# Fitting a nanobody to a DUF2442 domain

A surface that mixes acidic and oily side chains is awkward to bind. Hydrophobic groups gain from being covered, while a carboxylate pays for losing its water unless it finds a polar partner. That is the problem at this site on a DUF2442 domain-containing protein from a Bacteroidota bacterium, and the binder is a nanobody. All structures and binding outcomes here are computer predictions, not measurements.

The target: MNKIINISLQEPFKILCYFNNGEQRILDLKQALNPEQKYTKKVFDQKVFNQAKIGSFGEIFWEGIAEMKDLNGNVIPCEYDICPDFAYLNSKPI

The starting nanobody: QVQLVESGGGLVQVGGSLRLSCVVSGSVSPKSPMGWYRQAPGKRREMVADIYYDGSTEYAGSVKGRFTISRDNAKKTSYLQMNNVKPEDTGVYYCRLSWDRSYWGQGTQVTVSS

Folding the sequences together gives this model.
């Protein structure tokens, strides 16, 4: 199971990922993600992209840009996150 | 499109058992982690259990030893076996799938009665 332990953001939408196995890999979001998806497209705003964080489970995430529904059908914000195994498989070694 | 459908929720007595199921449809990597989260009224949604492609699992401390997550990759299904339930287990249980983003089901209600 891969975990991201550190990131370095690169222009325009690339993330240098440091993995727990010692590897460094570049994740190019324009190539890895579908920018036409409702919440994914929000990550392609430079101000939003620059706020990327590492979660407790080694994921990359952005707060409050995705949505889910509660029991009453109300739309509430949630984080958009990228699984570290997805990031590993869709990145390239440096 | 990826869709997650939970089932198996309902009323259960304290100390009883209940099994939740989550079926995933649509195109998704078989390597995607699956999980269960829950939300009690007036509280934030919290992680209950996660299961990874290699079969490894993680549990919230409050459910460890009582709940078991499993997956059937051929059926694209995850299961949450809830044993020895307590009143604090009451809430809406959401299935989660993680890959390029998180995907959520609509939830299934679990109510623990004394």
């Amino acid at each position: 199971m891969n975990k991201i332990i550190n990131i370095s953001l690169q222009e325009p939408f690339k993330i240098l990922c440091y993995f727990n196995n010692g590897e460094q890999r570049i994740l190019d979001l324009k190539q890895a993600l579908n920018p036409e998806q409702k919440y994914t497209k929000k990550v392609f705003d430079q101000k939003v992209f620059n706020q990327a964080k590492i979660g407790s489970f080694g994921e990359i995430f952005w707060e409050g840009i995705a949505e889910m529904k509660d029991l009453n059908g109300n739309v509430i914000p949630c984080e958009y996150d990228i699984c570290p195994d997805f990031a590993y498989l869709n990145s390239k070694p440096i | 499109q990826v869709q997650l459908v939970e089932s198996g929720g309902g009323l259960v007595q304290v100390g009883g058992s209940l099994r939740l199921s989550c079926v995933v449809s649509g195109s998704v990597s078989p390597k995607s982690p699956m999980g269960w989260y829950r939300q009690a009224p007036g509280k934030r949604r919290e992680m209950v259990a996660d299961i990874y492609y290699d079969g490894s699992t993680e549990y919230a401390g409050s459910v460890k030893g009582r709940f078991t997550i499993s997956r059937d990759n051929a059926k694209k299904t995850s299961y949450l076996q809830m044993n020895n339930v307590k009143p604090e287990d009451t809430g809406v249980y959401y299935c989660r799938l993680s890959w390029d983003r998180s995907y959520w089901g609509q939830g299934t209600q679990v109510t623990v009665s004394s």

Residues are numbered sequentially along each chain, not by an antibody scheme. Each trial alters the current lead, initially the starting nanobody, and is compared with it.

## CDR3 and the neighbouring loops

Trial 1 changes the binder's glutamate 58 to phenylalanine and tryptophan 99 to glycine. Glu58, in CDR2, rests against the target's Phe57. Trp99, in CDR3, makes a backbone hydrogen bond with the target's Cys83 and covers Cys83, Asp85, Phe86 and Leu89. As I read it, the pair is a predicted loss for binding. The variant has no reliable placement. Losing the large ring is a plausible cause, but the two effects cannot be separated.

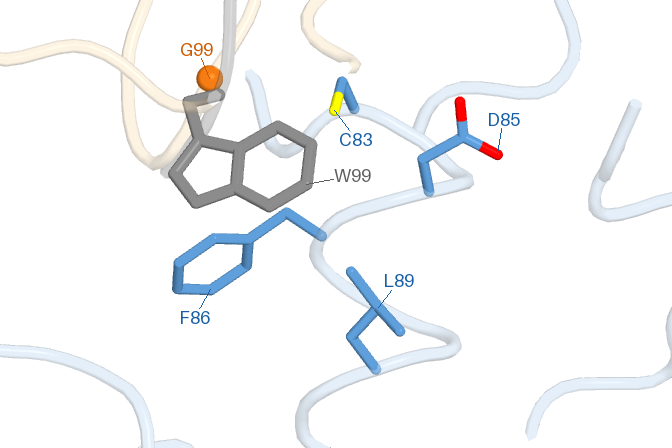
Tryptophan 99 to glycine beside the target's Cys83, Asp85, Phe86 and Leu89, with the old side chain gray, the new one orange and target residues blue. Each close-up shows one of several predicted models, with close polar atoms joined by dashes; the text counts only contacts that most of the models share.

Trial 2 changes only tryptophan 99 to phenylalanine, over that same target patch. With this substitution, recognition of the target is expected to deteriorate. No dependable pose emerges, which suggests that a smaller aromatic ring cannot stand in for the broad indole.

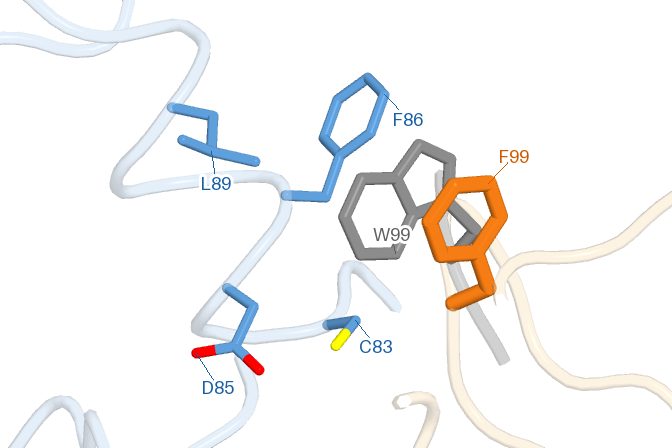
Tryptophan 99 to phenylalanine near the target's Cys83, Asp85, Phe86 and Leu89.

Trial 3 changes CDR1's proline 33 to asparagine, where the proline leans on the target's Cys83. This substitution improves predicted affinity, and the variant becomes the current lead. Asn33 only brushes the target's Cys83 and Asp85, while the binder's Gln106 gains a backbone hydrogen bond with the target's Leu71. An amide may suit the nearby acid better, though such light contact is a thin explanation.

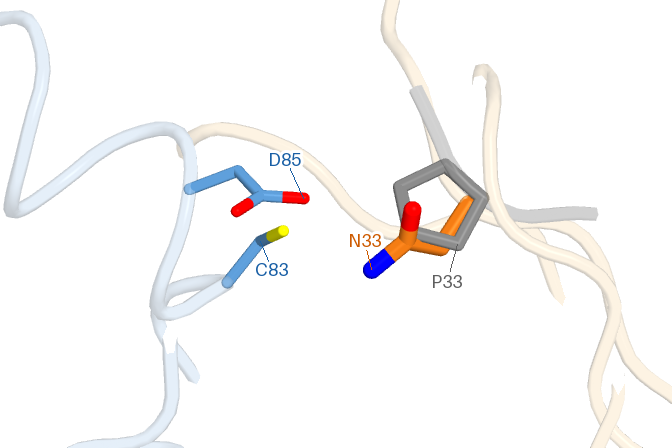
Proline 33 to asparagine beside the target's Cys83 and Asp85.

Trial 4 changes CDR3's arginine 101 to proline. The arginine lies against the target's Tyr80. After the substitution, computed affinity is much lower, and the binder has no trustworthy position. Proline lacks arginine's reach and restricts the backbone, so it may both forfeit that contact and distort the loop.

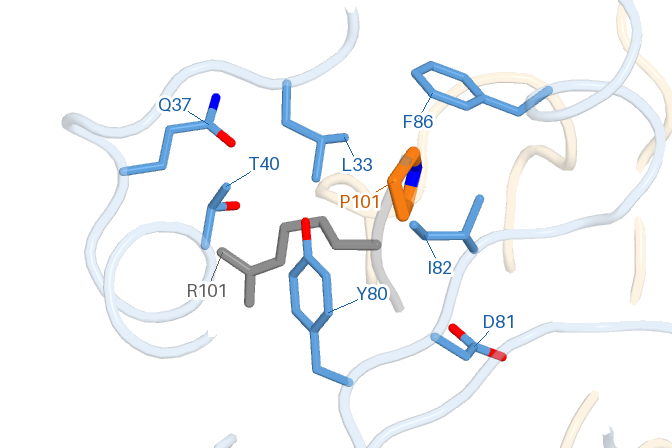
Arginine 101 to proline, with target residues including Gln37, Tyr80 and Asp81.

Trial 5 changes CDR2's serine 56 to threonine, at a position that grazes the target's Met1. Of the current lead and the variant, neither is predicted to be the better binder, so the lead stays. Thr56 makes no lasting contact, and an extra methyl group probably matters little this far out.

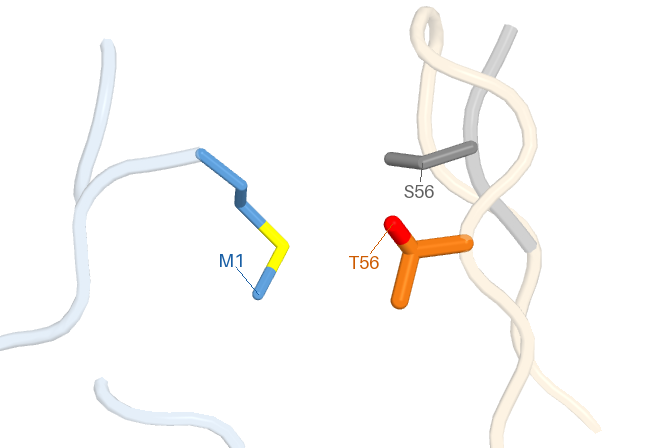
Serine 56 to threonine near the target's Met1.

## CDR3 along the Tyr80 to Cys83 stretch

Trial 6 changes the binder's arginine 96 to tyrosine. Arg96 forms a salt bridge with Asp81, on a strand of the target. The way I see it, this is a large loss for predicted binding. The complex cannot be modelled convincingly, likely because a neutral ring cannot balance the aspartate's charge.

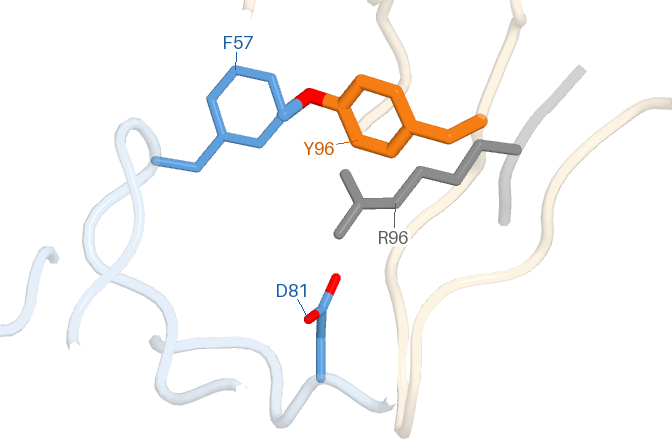
Arginine 96 to tyrosine near the target's Phe57 and Asp81.

Trial 7 changes the binder's serine 98 to leucine and arginine 101 to asparagine. Ser98 lightly touches the target's Asp81 and Cys83, and Arg101 meets its Tyr80. Should both be made, recognition is expected to deteriorate sharply. Without a credible pose, the blame could lie with added bulk at 98, lost reach at 101, or both.

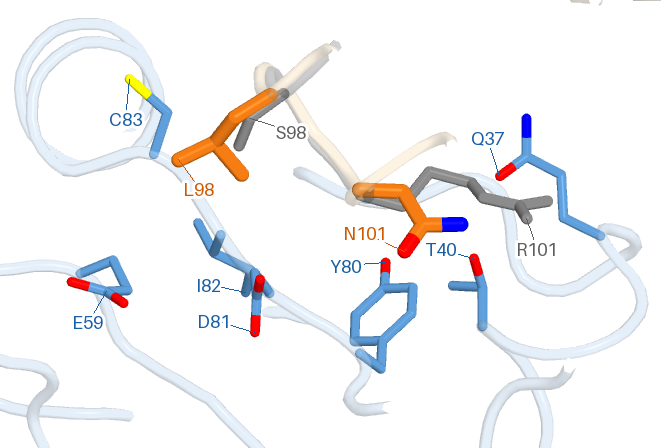
Serine 98 to leucine and arginine 101 to asparagine around the target's Tyr80, Asp81, Ile82 and Cys83.

Trial 8 changes the binder's serine 102 to arginine. The serine hydrogen-bonds to the target's Asp81 through both backbone and side chain. This substitution greatly weakens predicted affinity and leaves the binding mode unresolved. A positive charge sounds attractive beside an acid, but arginine is probably too long to reproduce the serine's close-range bond.

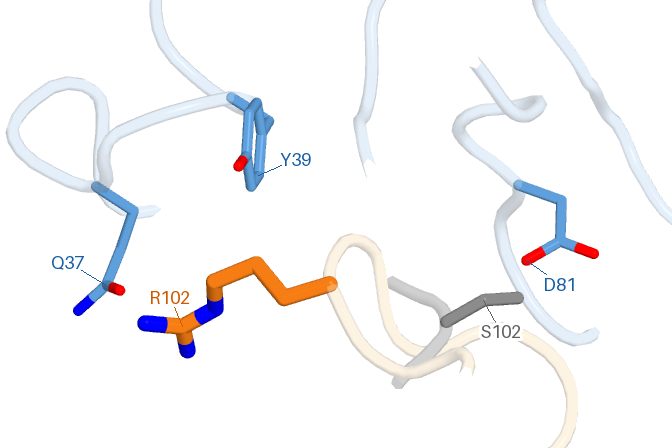
Serine 102 to arginine, laid onto the earlier design's pose, near the target's Gln37, Tyr39 and Asp81.

Trial 9 changes the binder's aspartate 100 to glutamate and arginine 101 to tyrosine. Asp100 touches the target's Phe86 and has a hydrogen bond to its Tyr80 through the backbone; Arg101 also meets Tyr80. After these substitutions, modelled affinity is higher, and both are carried forward. Glu100 keeps the Phe86 contact without the hydrogen bond, while Tyr101 nestles among the target's Gln37, Tyr39, Ala66 and Tyr80. That wider aromatic contact is an appealing explanation, but neither substitution is tested alone.

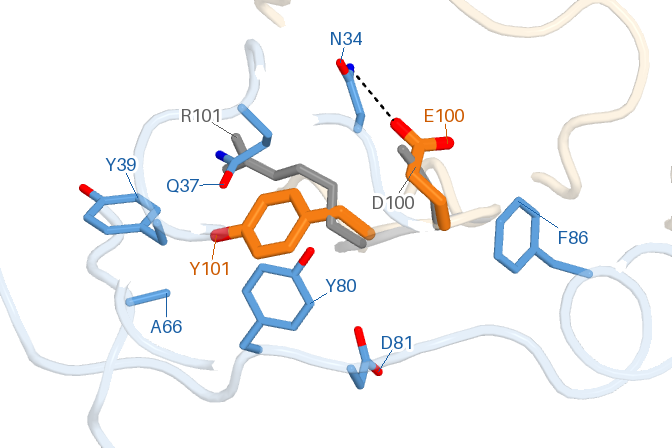
Aspartate 100 to glutamate and arginine 101 to tyrosine among the target's Gln37, Tyr39, Ala66, Tyr80 and Phe86.

Trial 10 changes serine 98 to leucine by itself. In the current lead, this serine just skims the target's Cys83. Of the two designs, the better predicted binder is the lead. Leu98 does reach the target's Asp81, Ile82 and Cys83, and some contacts form elsewhere. However, the binder's Ser102 loses its backbone bond to Asp81, and its Tyr53 and Tyr101 part from the target's Asp85 and Gln37, respectively. The new packing seems to come at the neighbours' expense.

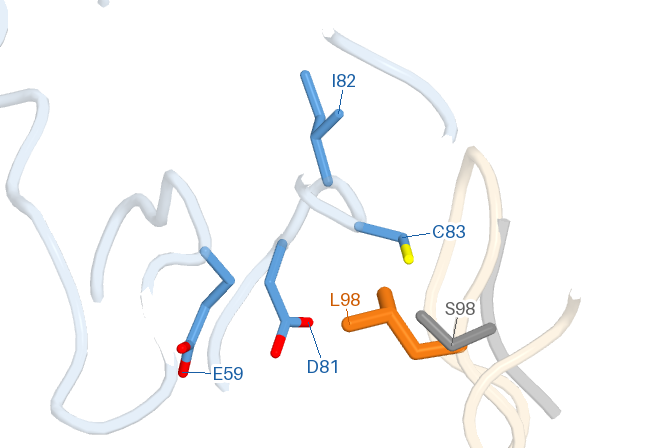
Serine 98 to leucine beside the target's Glu59, Asp81, Ile82 and Cys83.

Trial 11 changes the same lightly engaged serine 98 to methionine. To my eye, this is a loss for computed binding. Met98 lies against the target's Asp81 and Cys83, but the binder's Tyr101 leaves the target's Ala66, and its Gln106 leaves Lys69. Like leucine, methionine may crowd the aspartate without offering it a hydrogen bond donor.

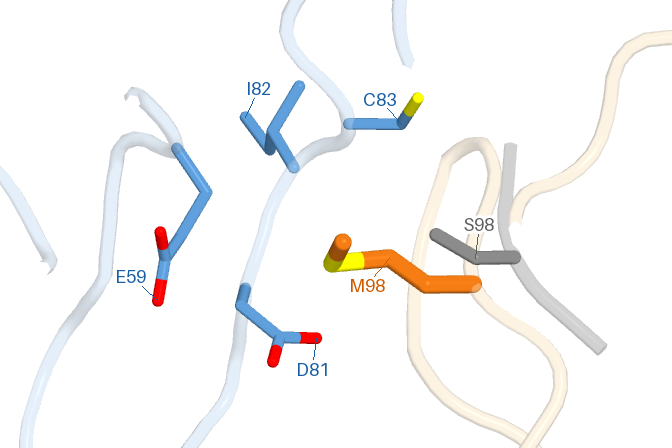
Serine 98 to methionine beside the target's Glu59, Asp81, Ile82 and Cys83.

Trial 12 changes the binder's serine 102 to leucine, replacing the hydroxyl that bonds to the target's Asp81. If this is done, recognition is predicted to fall steeply. No stable picture of the complex results. Presumably an oily branch is a poor neighbour for a carboxylate that has just lost a partner.

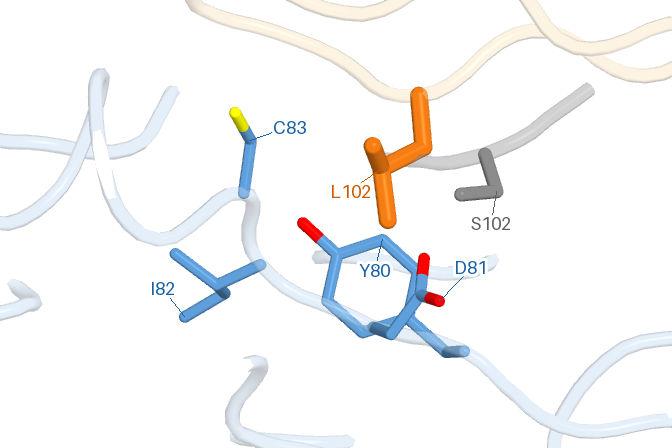
Serine 102 to leucine near the target's Tyr80, Asp81, Ile82 and Cys83.

Trial 13 changes the binder's arginine 96 to serine, at the salt bridge with the target's Asp81. The substitution severely weakens expected affinity, and the placement is uncertain. Small serine fares badly just as bulky tyrosine does, which points to the missing arginine more than to crowding.

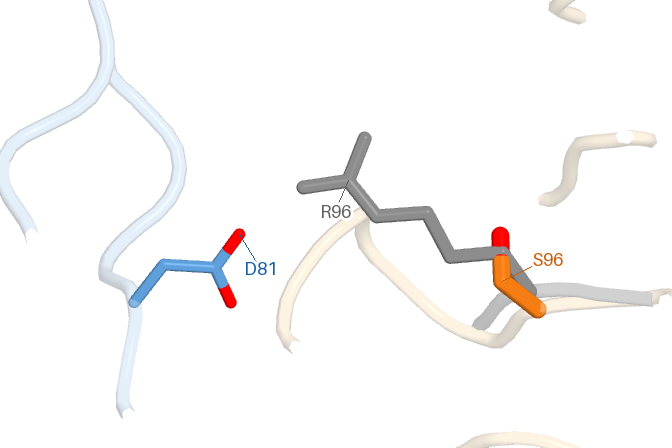
Arginine 96 to serine, laid onto the earlier design's pose, near the target's Asp81.

Trial 14 changes the binder's serine 98 to tryptophan, again starting from a faint contact with the target's Cys83. Afterwards, predicted affinity is much higher, and the variant becomes the current lead. Trp98 spreads across the target's Met1, Glu59, Asp81, Ile82, Cys83 and Pro84, and hydrogen-bonds to the backbone of Asp81. A broad face combined with an NH donor may be what leucine and methionine lack.

The pose also shifts. The binder's Gln39 meets the target's Leu71, Arg45 bonds to the backbone of the target's Lys69, and Tyr53 reaches the target's Leu89. In exchange, the binder's Met47, Tyr94 and Tyr101 release the target's Phe57, Met68 and Ala66, respectively.

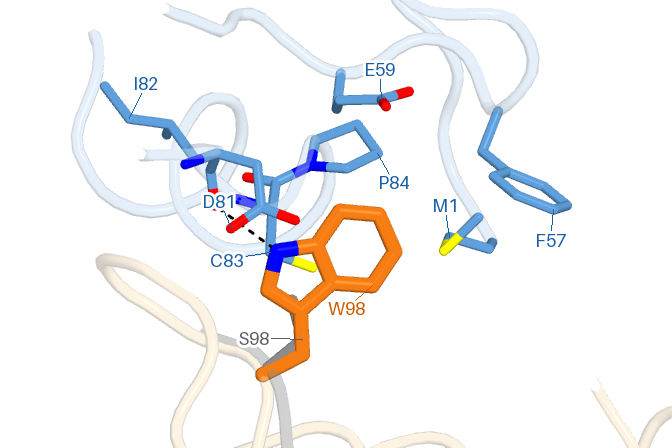
Serine 98 to tryptophan among target residues including Met1, Glu59, Asp81, Ile82, Cys83 and Pro84.

## The N-terminus, Asp81 and the adjoining helix

Trial 15 changes CDR2's tyrosine 52 to glutamine. The tyrosine sits against the target's Met1. Between lead and variant, the prediction favors the lead. Gln52 scarcely reaches Met1, the binder's Asn33 loses a hydrogen bond to the target's Asp85, and Tyr53 comes away from the target's Asp85 and Leu89. The ring probably both covers the methionine and steadies the nearby loops.

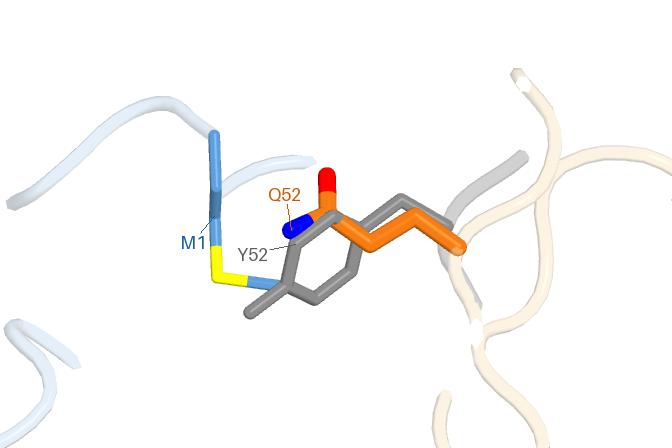
Tyrosine 52 to glutamine beside the target's Met1.

Trial 16 changes the binder's arginine 96 to lysine, another cation for the salt bridge with the target's Asp81. I read this as a loss for modelled binding. Lys96 makes only glancing contact with Asp81. Despite new contacts elsewhere, the binder's Arg45 lets go of the target's Met68 and Lys69, and Trp98 leaves the target's Met1. Charge alone seems insufficient without arginine's reach and flat, forked tip.

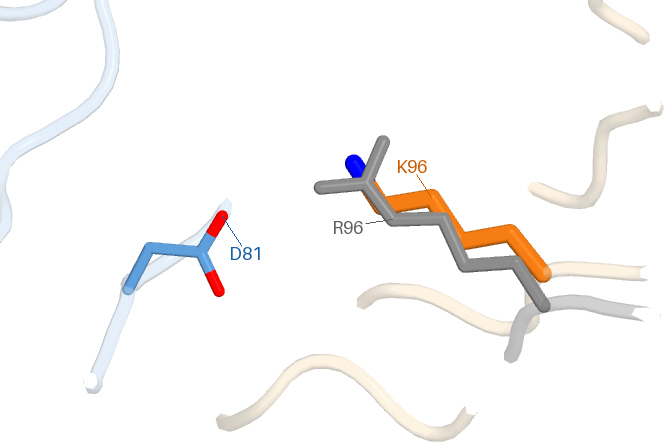
Arginine 96 to lysine beside the target's Asp81.

Trial 17 changes the binder's tryptophan 99 to glutamine. Trp99 still bonds to the backbone of the target's Cys83 and covers Asp85, Phe86 and Leu89 on the helix. With glutamine, recognition is expected to worsen. Gln99 merely grazes Cys83 and Phe86, and the backbone bond disappears. Other contacts form, but those gained in trial 14 by the binder's Gln39, Arg45 and Tyr53 are lost. A slim amide apparently covers too little of this patch.

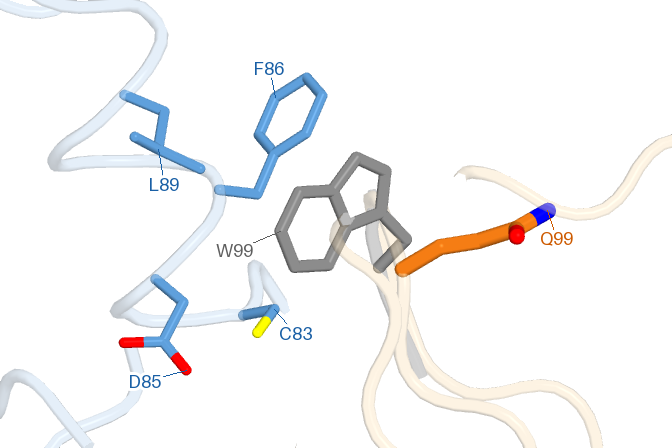
Tryptophan 99 to glutamine near the target's Cys83, Asp85, Phe86 and Leu89.

Trial 18 changes the binder's serine 102 to glycine, removing the side chain that bonds to the target's Asp81. This strongly reduces predicted affinity. Gly102 manages a backbone-to-backbone bond with Asp81, but the binder's Gln39, Arg45 and Trp98 lose their holds on the target's Leu71, Lys69 and Met1, respectively. Since glycine adds no bulk, the hydroxyl itself probably matters, though a floppier loop could contribute.

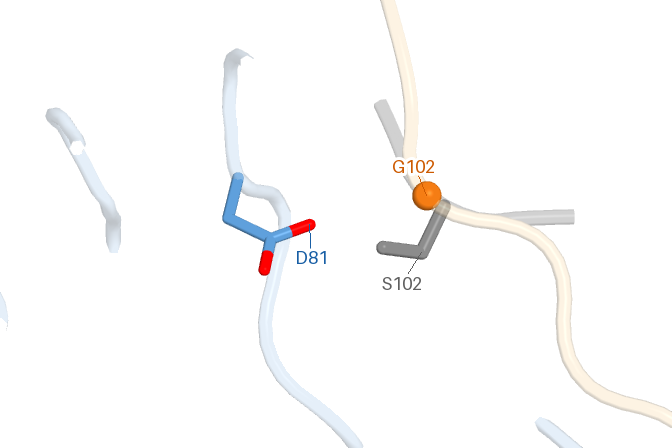
Serine 102 to glycine beside the target's Asp81.

Trial 19 repeats tryptophan 99 to phenylalanine in the current lead, where the indole spans the target's Cys83 and helix. After the substitution, computed affinity is far lower. Phe99 retains only the target's Phe86, with no backbone bond to Cys83, and the binder's Gln39, Arg45 and Tyr53 again lose their added contacts. Glutamine suffers less, so the requirement seems to be tryptophan's particular shape, beyond simply being aromatic.

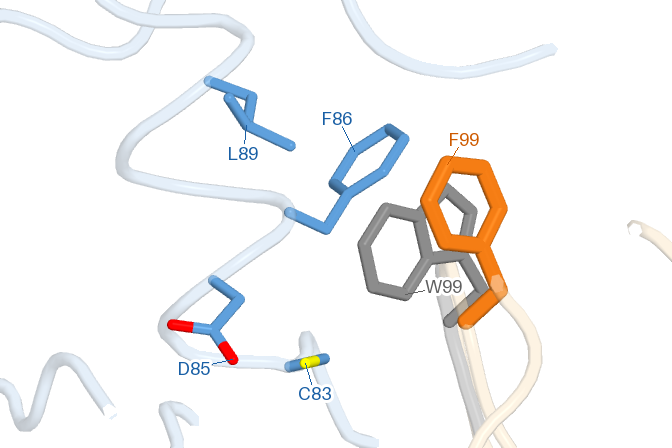
Tryptophan 99 to phenylalanine in the Trp98 design, near the target's Cys83, Asp85, Phe86 and Leu89.

## What this surface asks of a binder

The best design overall comes from trial 14. It carries proline 33 to asparagine, serine 98 to tryptophan, aspartate 100 to glutamate and arginine 101 to tyrosine. Its interface is modelled with confidence, and it is predicted to bind far better than the starting nanobody.

The final nanobody: QVQLVESGGGLVQVGGSLRLSCVVSGSVSPKSNMGWYRQAPGKRREMVADIYYDGSTEYAGSVKGRFTISRDNAKKTSYLQMNNVKPEDTGVYYCRLWWEYSYWGQGTQVTVSS

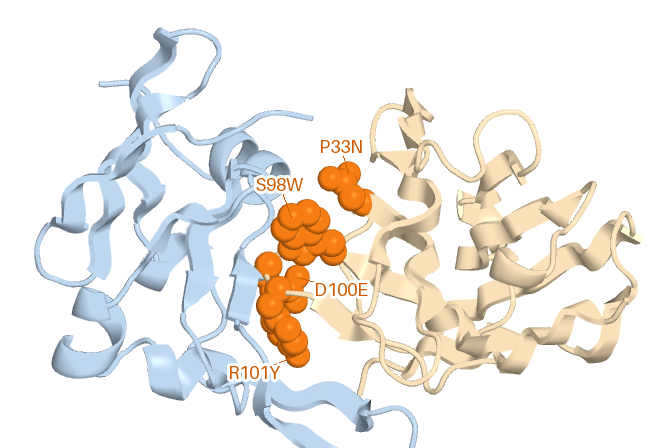
The whole final complex, with the target pale blue, the binder pale orange and side chains that differ from the start as orange spheres.

The predictions favor a CDR3 that gives the target's Asp81 precise polar partners: arginine at binder position 96 for the salt bridge and serine at 102 for short hydrogen bonds. They also favor tryptophans at 98 and 99, the first lying along the target's Asp81 to Pro84 and the second spanning Cys83 and the helix.

Around that core, the favored binder has Tyr52 against the target's Met1 and Asn33 bonded to the target's Asp85. Its Glu100 and Tyr101, supported only as a pair, engage the target's Phe86 and its Gln37, Tyr39 and Tyr80 cluster, respectively.

The predictions argue against leucine or methionine at binder position 98, proline at 101, glutamine at 52, and every replacement tried at 96, 99 and 102. Even arginine to lysine and tryptophan to phenylalanine, usually mild exchanges, are expected to cost binding here.